# Antibody Fv design against a bacterial lactoylglutathione lyase

The target is a bacterial lactoylglutathione lyase, and the sequence used may cover only one domain of the protein.

Target sequence: MIDHVSIKVSDLEESRKFYEKAFESLDYKIDFGELGVFWAFDVKKGLFEIIQANKDEEVMPIHVAFRVNSKRLVDSFYRSAIEAGGKDNGKPEPCPEYTKTYYAGFVFDPDGHNIEVMMD

Starting Fv: VH: DVQLQESGPGLVKPSQSLSLTCSVTGYSITSRRVVNWIRQFPGNKLEWMGYITYRGETAYNPSLKNRVSITRDTSKNQFFLKLNSVTAEDTARYYCTRFDGTTLYWGQGTLVTVSA VL: DIVMTQSQKFMSTSVGDRVSITCKASQNVKSSVAWYQQKPGQSPKLLIYSADTRQTGVPDRFTGSGSGTDFTLTINNMKSEDLADYFCQQVTNSPSTFGAGTKLELK

Modelled complex:
């Protein structure tokens, strides 16, 4: 079980606004943090942390997938993330090449991190 | 509700260390929180001193030249600030703060005067 | 370190006025600016973060604006309880730094 994951972001307050909006339908909210340093979202089964990258630090895109229990939540996440300024990386649809019941949507965050919400 | 209260000696002699305690009620300090120390000089200038995370990780203002350390005691729900080799320029009101995801809480602050 | 400059140390105002307090950063801080209110004998209170986002419980008459190097806190329909010191803070990089403050006074 992963307790928490931390990703670097280039502009902490921009990413905070993105994730607050994108995560609204999942009820993933900031649990704690520090202005200019980091924000920790309670993602129900652990923490998802966004951390301000140093001025000279290049942010390398990574992939994170969040498991939910309905297609409606996948659809709602995707819509909210696009409305928050995320870039499409895969509209919600079945992905039978992964598993027979897999359903997922994918959005790039402001730094190009590939954020997936899925159910199966 | 969460409350923070700073305490410690109000008067410290030059070249000695000041030691302050931030006592927290309303949550355990082992819960997923960050505590900052910020000071306010005569004339109202504010300076961030450093923080400690719930995992015990610290960061400090480089202007304090490694004179500062921040620690915690989870059994007492307390955070500590130590500032070494003080001068009169360290006279200030010292605050601890924390953010709960919606609100930034400040303690009342404790005045520390550095004087011979 | 990034210097945050609040060029007016004092501002005279009246109840009901629109008041604008400015803050200039010595380099680009994007939108990573916070604003604080401090009343006499009290601790600072966060009003605005991310340049324009109100903290929960802050009245709508407080608005923040700006990006890059120039930032403004605006109080619409100023009330007597708004007489205080106001500070900006950049939170882009460590160490975070504060402006010297602007004190609102009655005319």

The site spans a helix bearing Glu13, Arg16 and Lys17, the strand and loop segment from Ile30 to Trp39, and nearby residues such as Asp11 and Glu49. All structures and outcomes here are computed, with each effect reflecting a prediction of the interface rather than a measurement.

Binder residues are marked HC (heavy chain) or LC (light chain), and unmarked residues belong to the target. Numbering is sequential along each chain. Each trial is built on, and compared with, the current lead, which at first is the starting Fv.

## 1. HC L104I

The calculation is indifferent to HC L104I, so the starting design remains the lead. In CDR-H3, HC Leu104 has no steady target contact. The isoleucine reaches Leu35, but LC Tyr49 loses its own hold on that residue, so one hydrophobic contact may simply replace another.

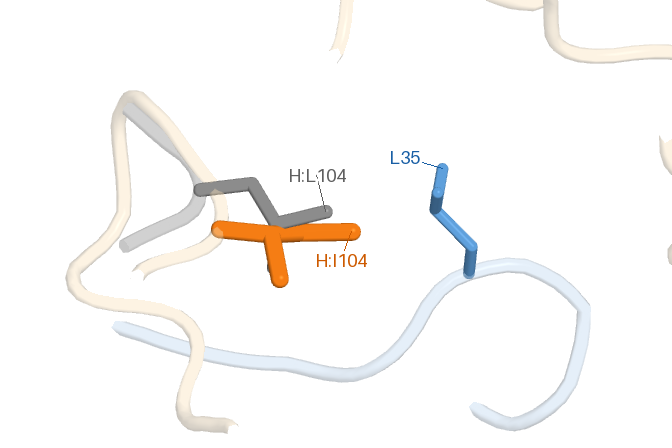
HC L104I beside target Leu35, with the old side chain gray, the new one orange and target residues blue. Throughout, dashed lines are the polar contacts of just the one model drawn; a bond that most other predictions lack is treated as absent in the text.

## 2. LC S50W

LC S50W is strongly disfavored by the calculation and is dropped. LC Ser50, in CDR-L2, rests against Glu13 and hydrogen-bonds to it. With tryptophan, the complex cannot be modelled reliably, so no new contacts can be read. The large ring plausibly does not fit where a small hydroxyl meets the helix.

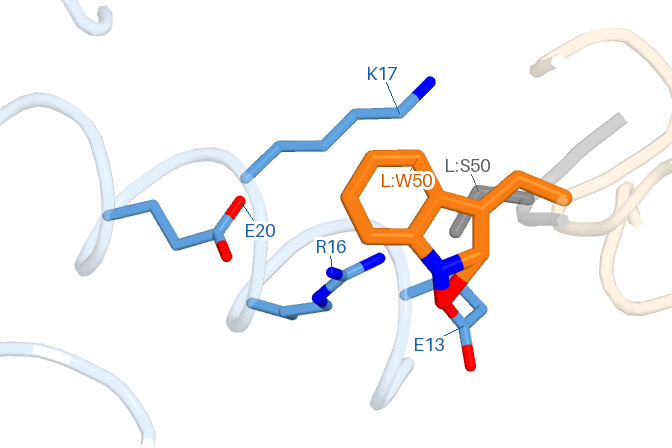
LC S50W with target Glu13, Arg16, Lys17 and Glu20.

## 3. HC F99M + LC V33F

The calculation strongly favors HC F99M + LC V33F, and the pair enters the lead. In CDR-H3, HC Phe99 lies against Gly33 and Trp39, whereas the methionine meets Leu35 and Trp39. LC position 33, in CDR-L1, makes no steady target contact in either form.

Elsewhere, HC Gly101 gains a backbone-to-backbone hydrogen bond with Asp31, HC Arg33 packs against Asp31, and HC Tyr51 reaches Glu34. LC Lys30 leaves Asp11, and LC Tyr49 loses its hydrogen bond to Arg16. A flexible methionine may let the loop settle against the target strand, but the two swaps' contributions cannot be separated.

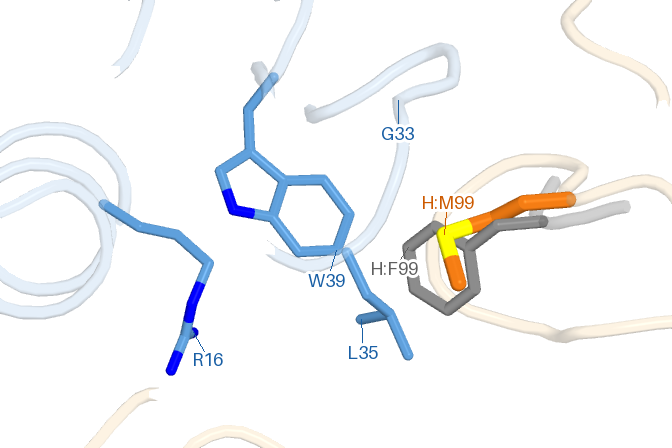
HC F99M with target Arg16, Gly33, Leu35 and Trp39.

## 4. HC Y51F

HC Y51F makes little difference to the calculation, and the lead keeps its tyrosine. Both rings at this CDR-H2 position pack against Glu34 and Val37, which suggests that the hydroxyl adds little.

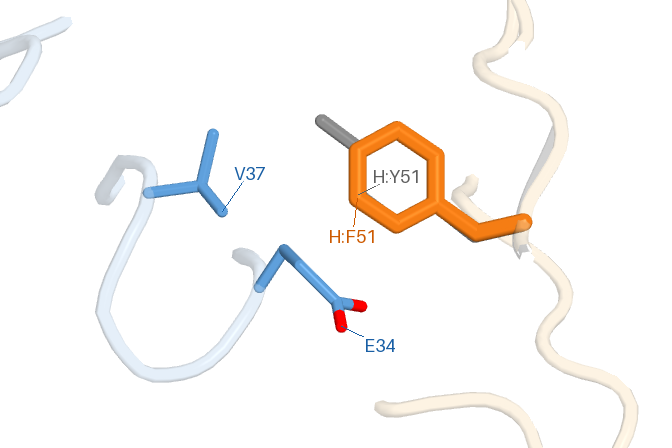
HC Y51F with target Glu34 and Val37.

## 5. LC S32F

LC S32F is favored by the calculation and is carried forward. LC Ser32, in CDR-L1, only grazes Glu13. The phenylalanine spreads across Asp11, Leu12, Glu13, Gly36 and Gln52, bridging the start of the helix and the neighboring loop. The gain likely comes from covering surface that serine is too short to reach.

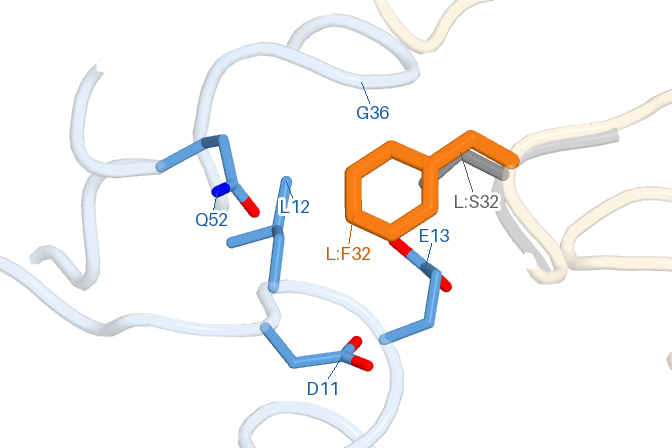
LC S32F with target Asp11, Leu12, Glu13, Gly36 and Gln52.

## 6. LC S31D

With LC S31D the calculation comes out about level, and the current lead stands. The CDR-L1 serine has only marginal contact with Glu13. Aspartate forms a salt bridge with Lys17, but LC Asp52 loses its bridge to that lysine, and the new negative charge lies close to Asp11.

HC Met99 gains Gly33, while HC Val34 leaves Glu34 and LC Phe32 leaves Asp11. These gains and losses appear to cancel.

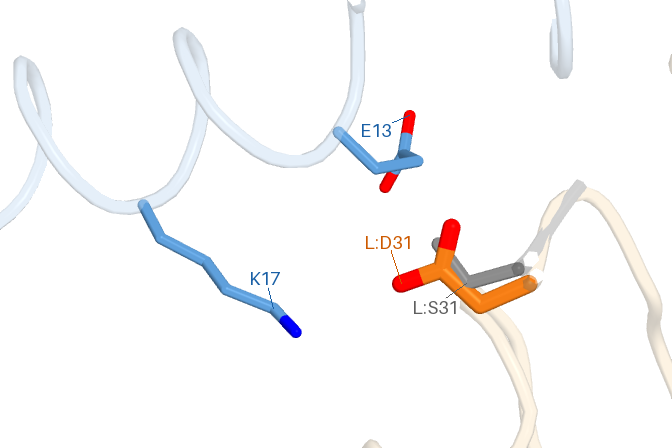
LC S31D with target Glu13 and Lys17.

## 7. HC V35I + LC S31T + LC V91T + LC T92R

The calculation favors HC V35I + LC S31T + LC V91T + LC T92R, and all four swaps join the lead. HC position 35 (CDR-H1) and LC position 92 (CDR-L3) have no steady target contact before or after. LC Thr31 skims Glu13 as the serine did. In CDR-L3, LC Thr91 keeps the valine's contact with Leu35 but loses Gly36.

The new contacts lie elsewhere: LC Lys30 forms a salt bridge with Asp11, and HC Met99 touches Gly33. The benefit may be indirect, through loop positioning, and no single swap can be credited.

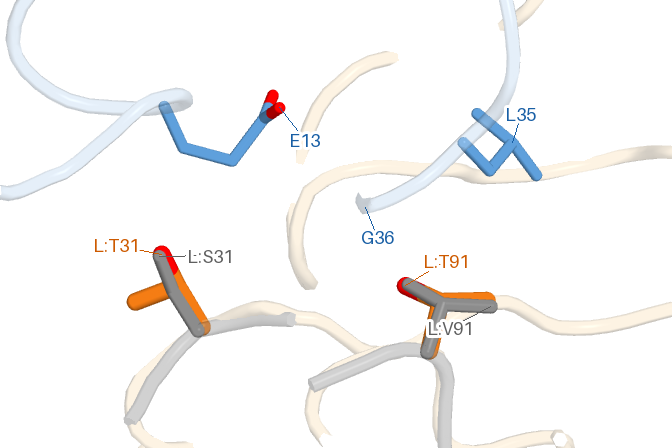
LC V91T and LC S31T with target Glu13, Leu35 and Gly36.

## 8. HC R32M + HC R33M + LC A34I + LC Q89L

HC R32M + HC R33M + LC A34I + LC Q89L is heavily disfavored, and none of it is kept. In CDR-H1, HC Arg32 forms a salt bridge with Asp3 and packs against Leu47. Methionine there touches Leu47 and target Phe32 but cannot pair with the acid. HC Arg33 holds Asp31 through a salt bridge and a hydrogen bond to its backbone, whereas its replacement has no steady contact. HC Asp100 now sits near Asp31, placing like charges together.

LC Ile34 packs against Leu35, which the alanine only brushed, while LC Leu89 loses the glutamine's faint contact with it. LC Tyr49 leaves Leu35 and Trp39, and HC Met99 leaves Gly33. Removing positive charge opposite two aspartates is a likely cause, although the LC swaps may contribute.

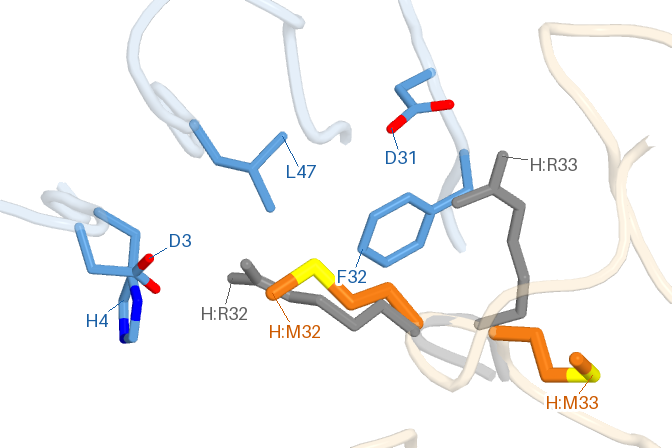
HC R32M and HC R33M with target Asp3, His4, Asp31, Phe32 and Leu47.

## 9. HC T102W + LC F32V

The calculation strongly disfavors HC T102W + LC F32V, leaving the lead unchanged. HC Thr102, in CDR-H3, contacts Ile30 and Trp39. Tryptophan keeps both, adds Arg16 and Leu35, and hydrogen-bonds to Glu20. However, LC Tyr49 loses Arg16 and Leu35, as though displaced, and HC Met99 loses Gly33.

Meanwhile, LC Val32 retains only Glu13 from the broad patch under the phenylalanine. Either swap could be costly, and the tryptophan's added contacts do not rescue the pair.

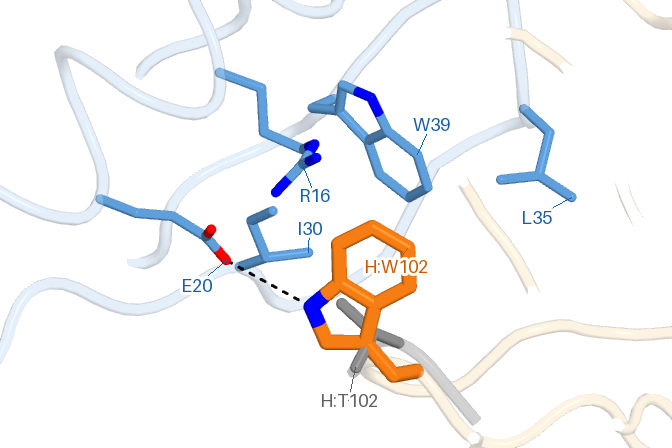
HC T102W with target Arg16, Glu20, Ile30, Leu35 and Trp39.

## 10. LC S50Y

LC S50Y is disfavored by a wide margin and is set aside. In the current lead, LC Ser50 hydrogen-bonds to both Glu13 and Arg16. Tyrosine lies against Glu13 and Lys17 but makes neither bond. Its neighbor LC Tyr49 loses Arg16 and Trp39, and LC Phe32 loses Asp11. Together with trial 2, this suggests that a bulky ring here disturbs the light chain's fit against the helix.

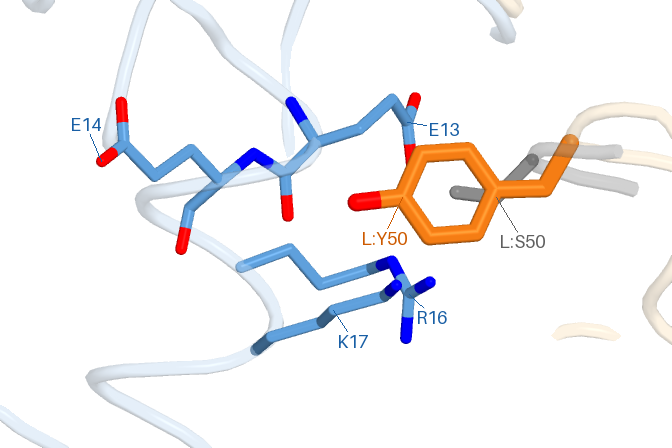
LC S50Y with target Glu13, Glu14, Arg16 and Lys17.

## 11. HC M99Y + HC T102I

For HC M99Y + HC T102I the calculation is strongly unfavorable, so both CDR-H3 residues stay as they are. HC Tyr99 keeps the methionine's contacts with Gly33, Leu35 and Trp39 and adds Glu34. HC Ile102 meets Ile30 and Trp39, just as threonine does.

The losses fall on the light chain, where LC Tyr49 leaves Leu35 and Trp39 and LC Phe32 leaves Gly36. A rigid ring at HC position 99 may crowd the shared surface, which would fit trial 3, but neither trial tests that position alone.

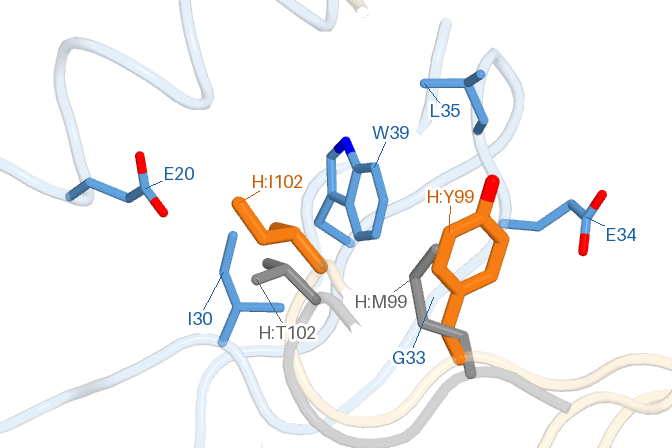
HC M99Y and HC T102I with target Glu20, Ile30, Gly33, Glu34, Leu35 and Trp39.

## 12. HC Y51I + LC F32N

The calculation disfavors HC Y51I + LC F32N, and the pair is not adopted. HC Ile51 keeps Glu34 but no longer reaches Val37. LC Asn32 stays against Glu13 and hydrogen-bonds to its backbone and to Asp11, yet gives up the ring's contacts with Leu12, Gly36 and Gln52.

Around them, HC Asn36 packs against Glu34, LC Leu46 meets Leu35, and LC Arg92 bonds to the Ser10 backbone. LC Tyr49 loses Trp39, and LC Asp52 loses its salt bridge with Lys17. The new contacts seem not to compensate for removing two aromatic rings.

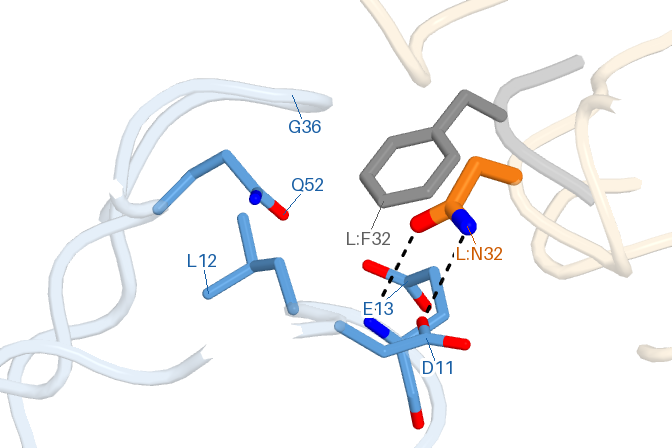
LC F32N with target Asp11, Leu12, Glu13, Gly36 and Gln52.

## 13. HC R55D + LC Y49F

HC R55D + LC Y49F is neither favored nor disfavored, and the current lead holds. HC Arg55, in CDR-H2, has a salt bridge with Glu49 and hydrogen bonds to His4 and Ser6, all of which vanish with aspartate. In the framework, LC Phe49 preserves the tyrosine's packing against Arg16, Leu35 and Trp39. HC Met99 loses Gly33.

The contacts do not explain the even result. The arginine may matter less than it appears to, or the phenylalanine may offset its loss.

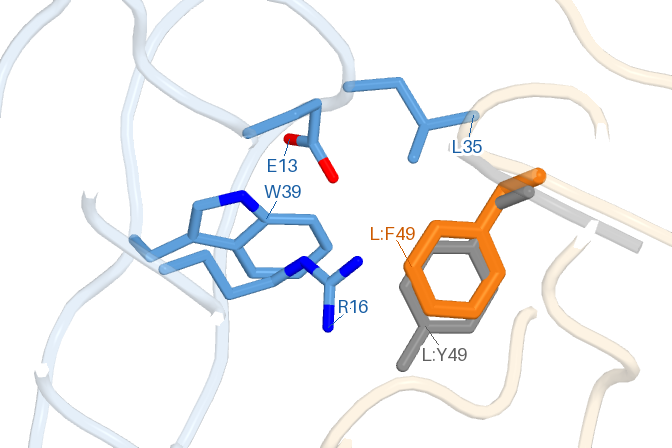
LC Y49F with target Glu13, Arg16, Leu35 and Trp39.

## 14. LC S50N + LC T91E

LC S50N + LC T91E is sharply disfavored by the calculation and is discarded. The variant yields no trustworthy binding arrangement, so its contacts are unknown. Asparagine may be unable to reproduce the serine's bonds to Glu13 and Arg16, and glutamate would put a charge where LC Thr91 meets hydrophobic Leu35. Either could account for the result.

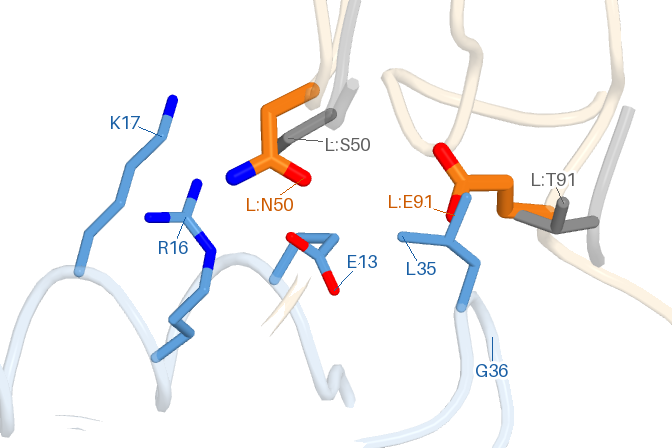
LC S50N and LC T91E laid onto the earlier design's pose, with target Glu13, Arg16, Lys17, Leu35 and Gly36.

## 15. LC F32S

The calculation disfavors LC F32S, so the phenylalanine stays. Restoring the original serine shrinks the patch covering Asp11, Leu12, Glu13, Gly36 and Gln52 to a glancing contact with Glu13. HC Met99 also loses Gly33. This mirrors trial 5 and indicates that the ring still matters after the later swaps.

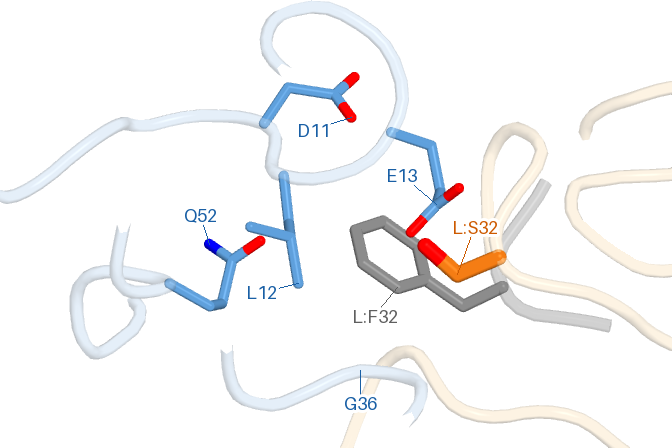
LC F32S with target Asp11, Leu12, Glu13, Gly36 and Gln52.

## 16. HC Y54L

HC Y54L is disfavored and is not carried forward. In CDR-H2, HC Tyr54 packs against target Phe32 and Glu49 and hydrogen-bonds to the latter. Leucine makes no steady contact, probably because it lacks both the reach and the hydroxyl. This swap cannot distinguish which matters more.

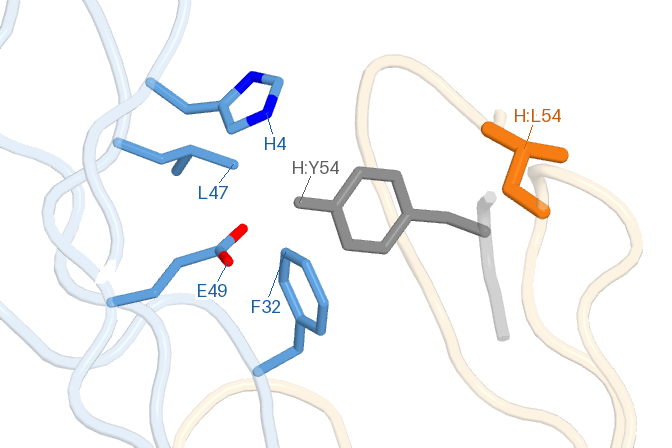
HC Y54L with target His4, Phe32, Leu47 and Glu49.

## Final design

The best design overall is the lead from trial 7, carrying HC V35I + HC F99M + LC S31T + LC S32F + LC V33F + LC V91T + LC T92R. The calculation strongly favors it over the start and models its interface with confidence.

Final Fv: VH: DVQLQESGPGLVKPSQSLSLTCSVTGYSITSRRVINWIRQFPGNKLEWMGYITYRGETAYNPSLKNRVSITRDTSKNQFFLKLNSVTAEDTARYYCTRMDGTTLYWGQGTLVTVSA VL: DIVMTQSQKFMSTSVGDRVSITCKASQNVKTFFAWYQQKPGQSPKLLIYSADTRQTGVPDRFTGSGSGTDFTLTINNMKSEDLADYFCQQTRNSPSTFGAGTKLELK

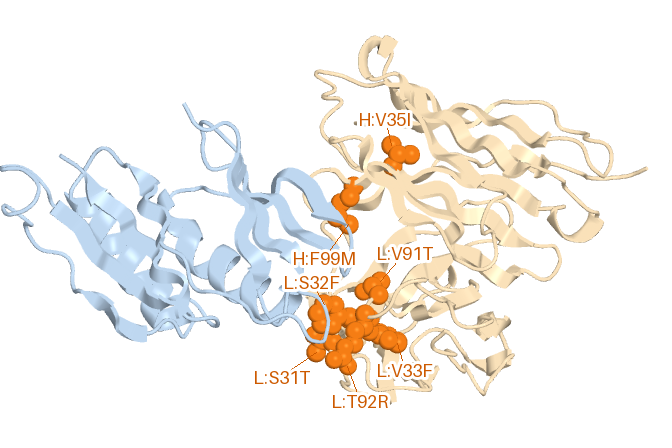
The final complex, with the target pale blue, the binder pale orange and side chains that differ from the start as orange spheres.

## What this target wants from a binder

The predictions favor a hydrophobic center around Leu35 and Trp39, covered by HC Met99, HC Thr102, LC Thr91 and an aromatic ring at LC position 49. Beside it, HC Gly101 bonds to the Asp31 backbone.

The clearest preferences come from single swaps: phenylalanine at LC position 32 to span the helix and loop, a small serine at LC position 50 to bond with Glu13 and Arg16, and tyrosine at HC position 54 for target Phe32 and Glu49. HC position 51 accepts tyrosine or phenylalanine.

At the edges, the favored design pairs HC Arg32 with Asp3, HC Arg33 with Asp31, LC Lys30 with Asp11 and LC Asp52 with Lys17, although none is tested alone. HC Arg55 appears more negotiable.

The predictions argue against bulky rings at LC position 50 and small side chains at LC position 32. On weaker evidence from combined swaps, they also discourage neutralizing the CDR-H1 arginines, putting a charge beside Leu35, or adding large rings at HC positions 99 and 102, where extra contacts come with losses on the light chain.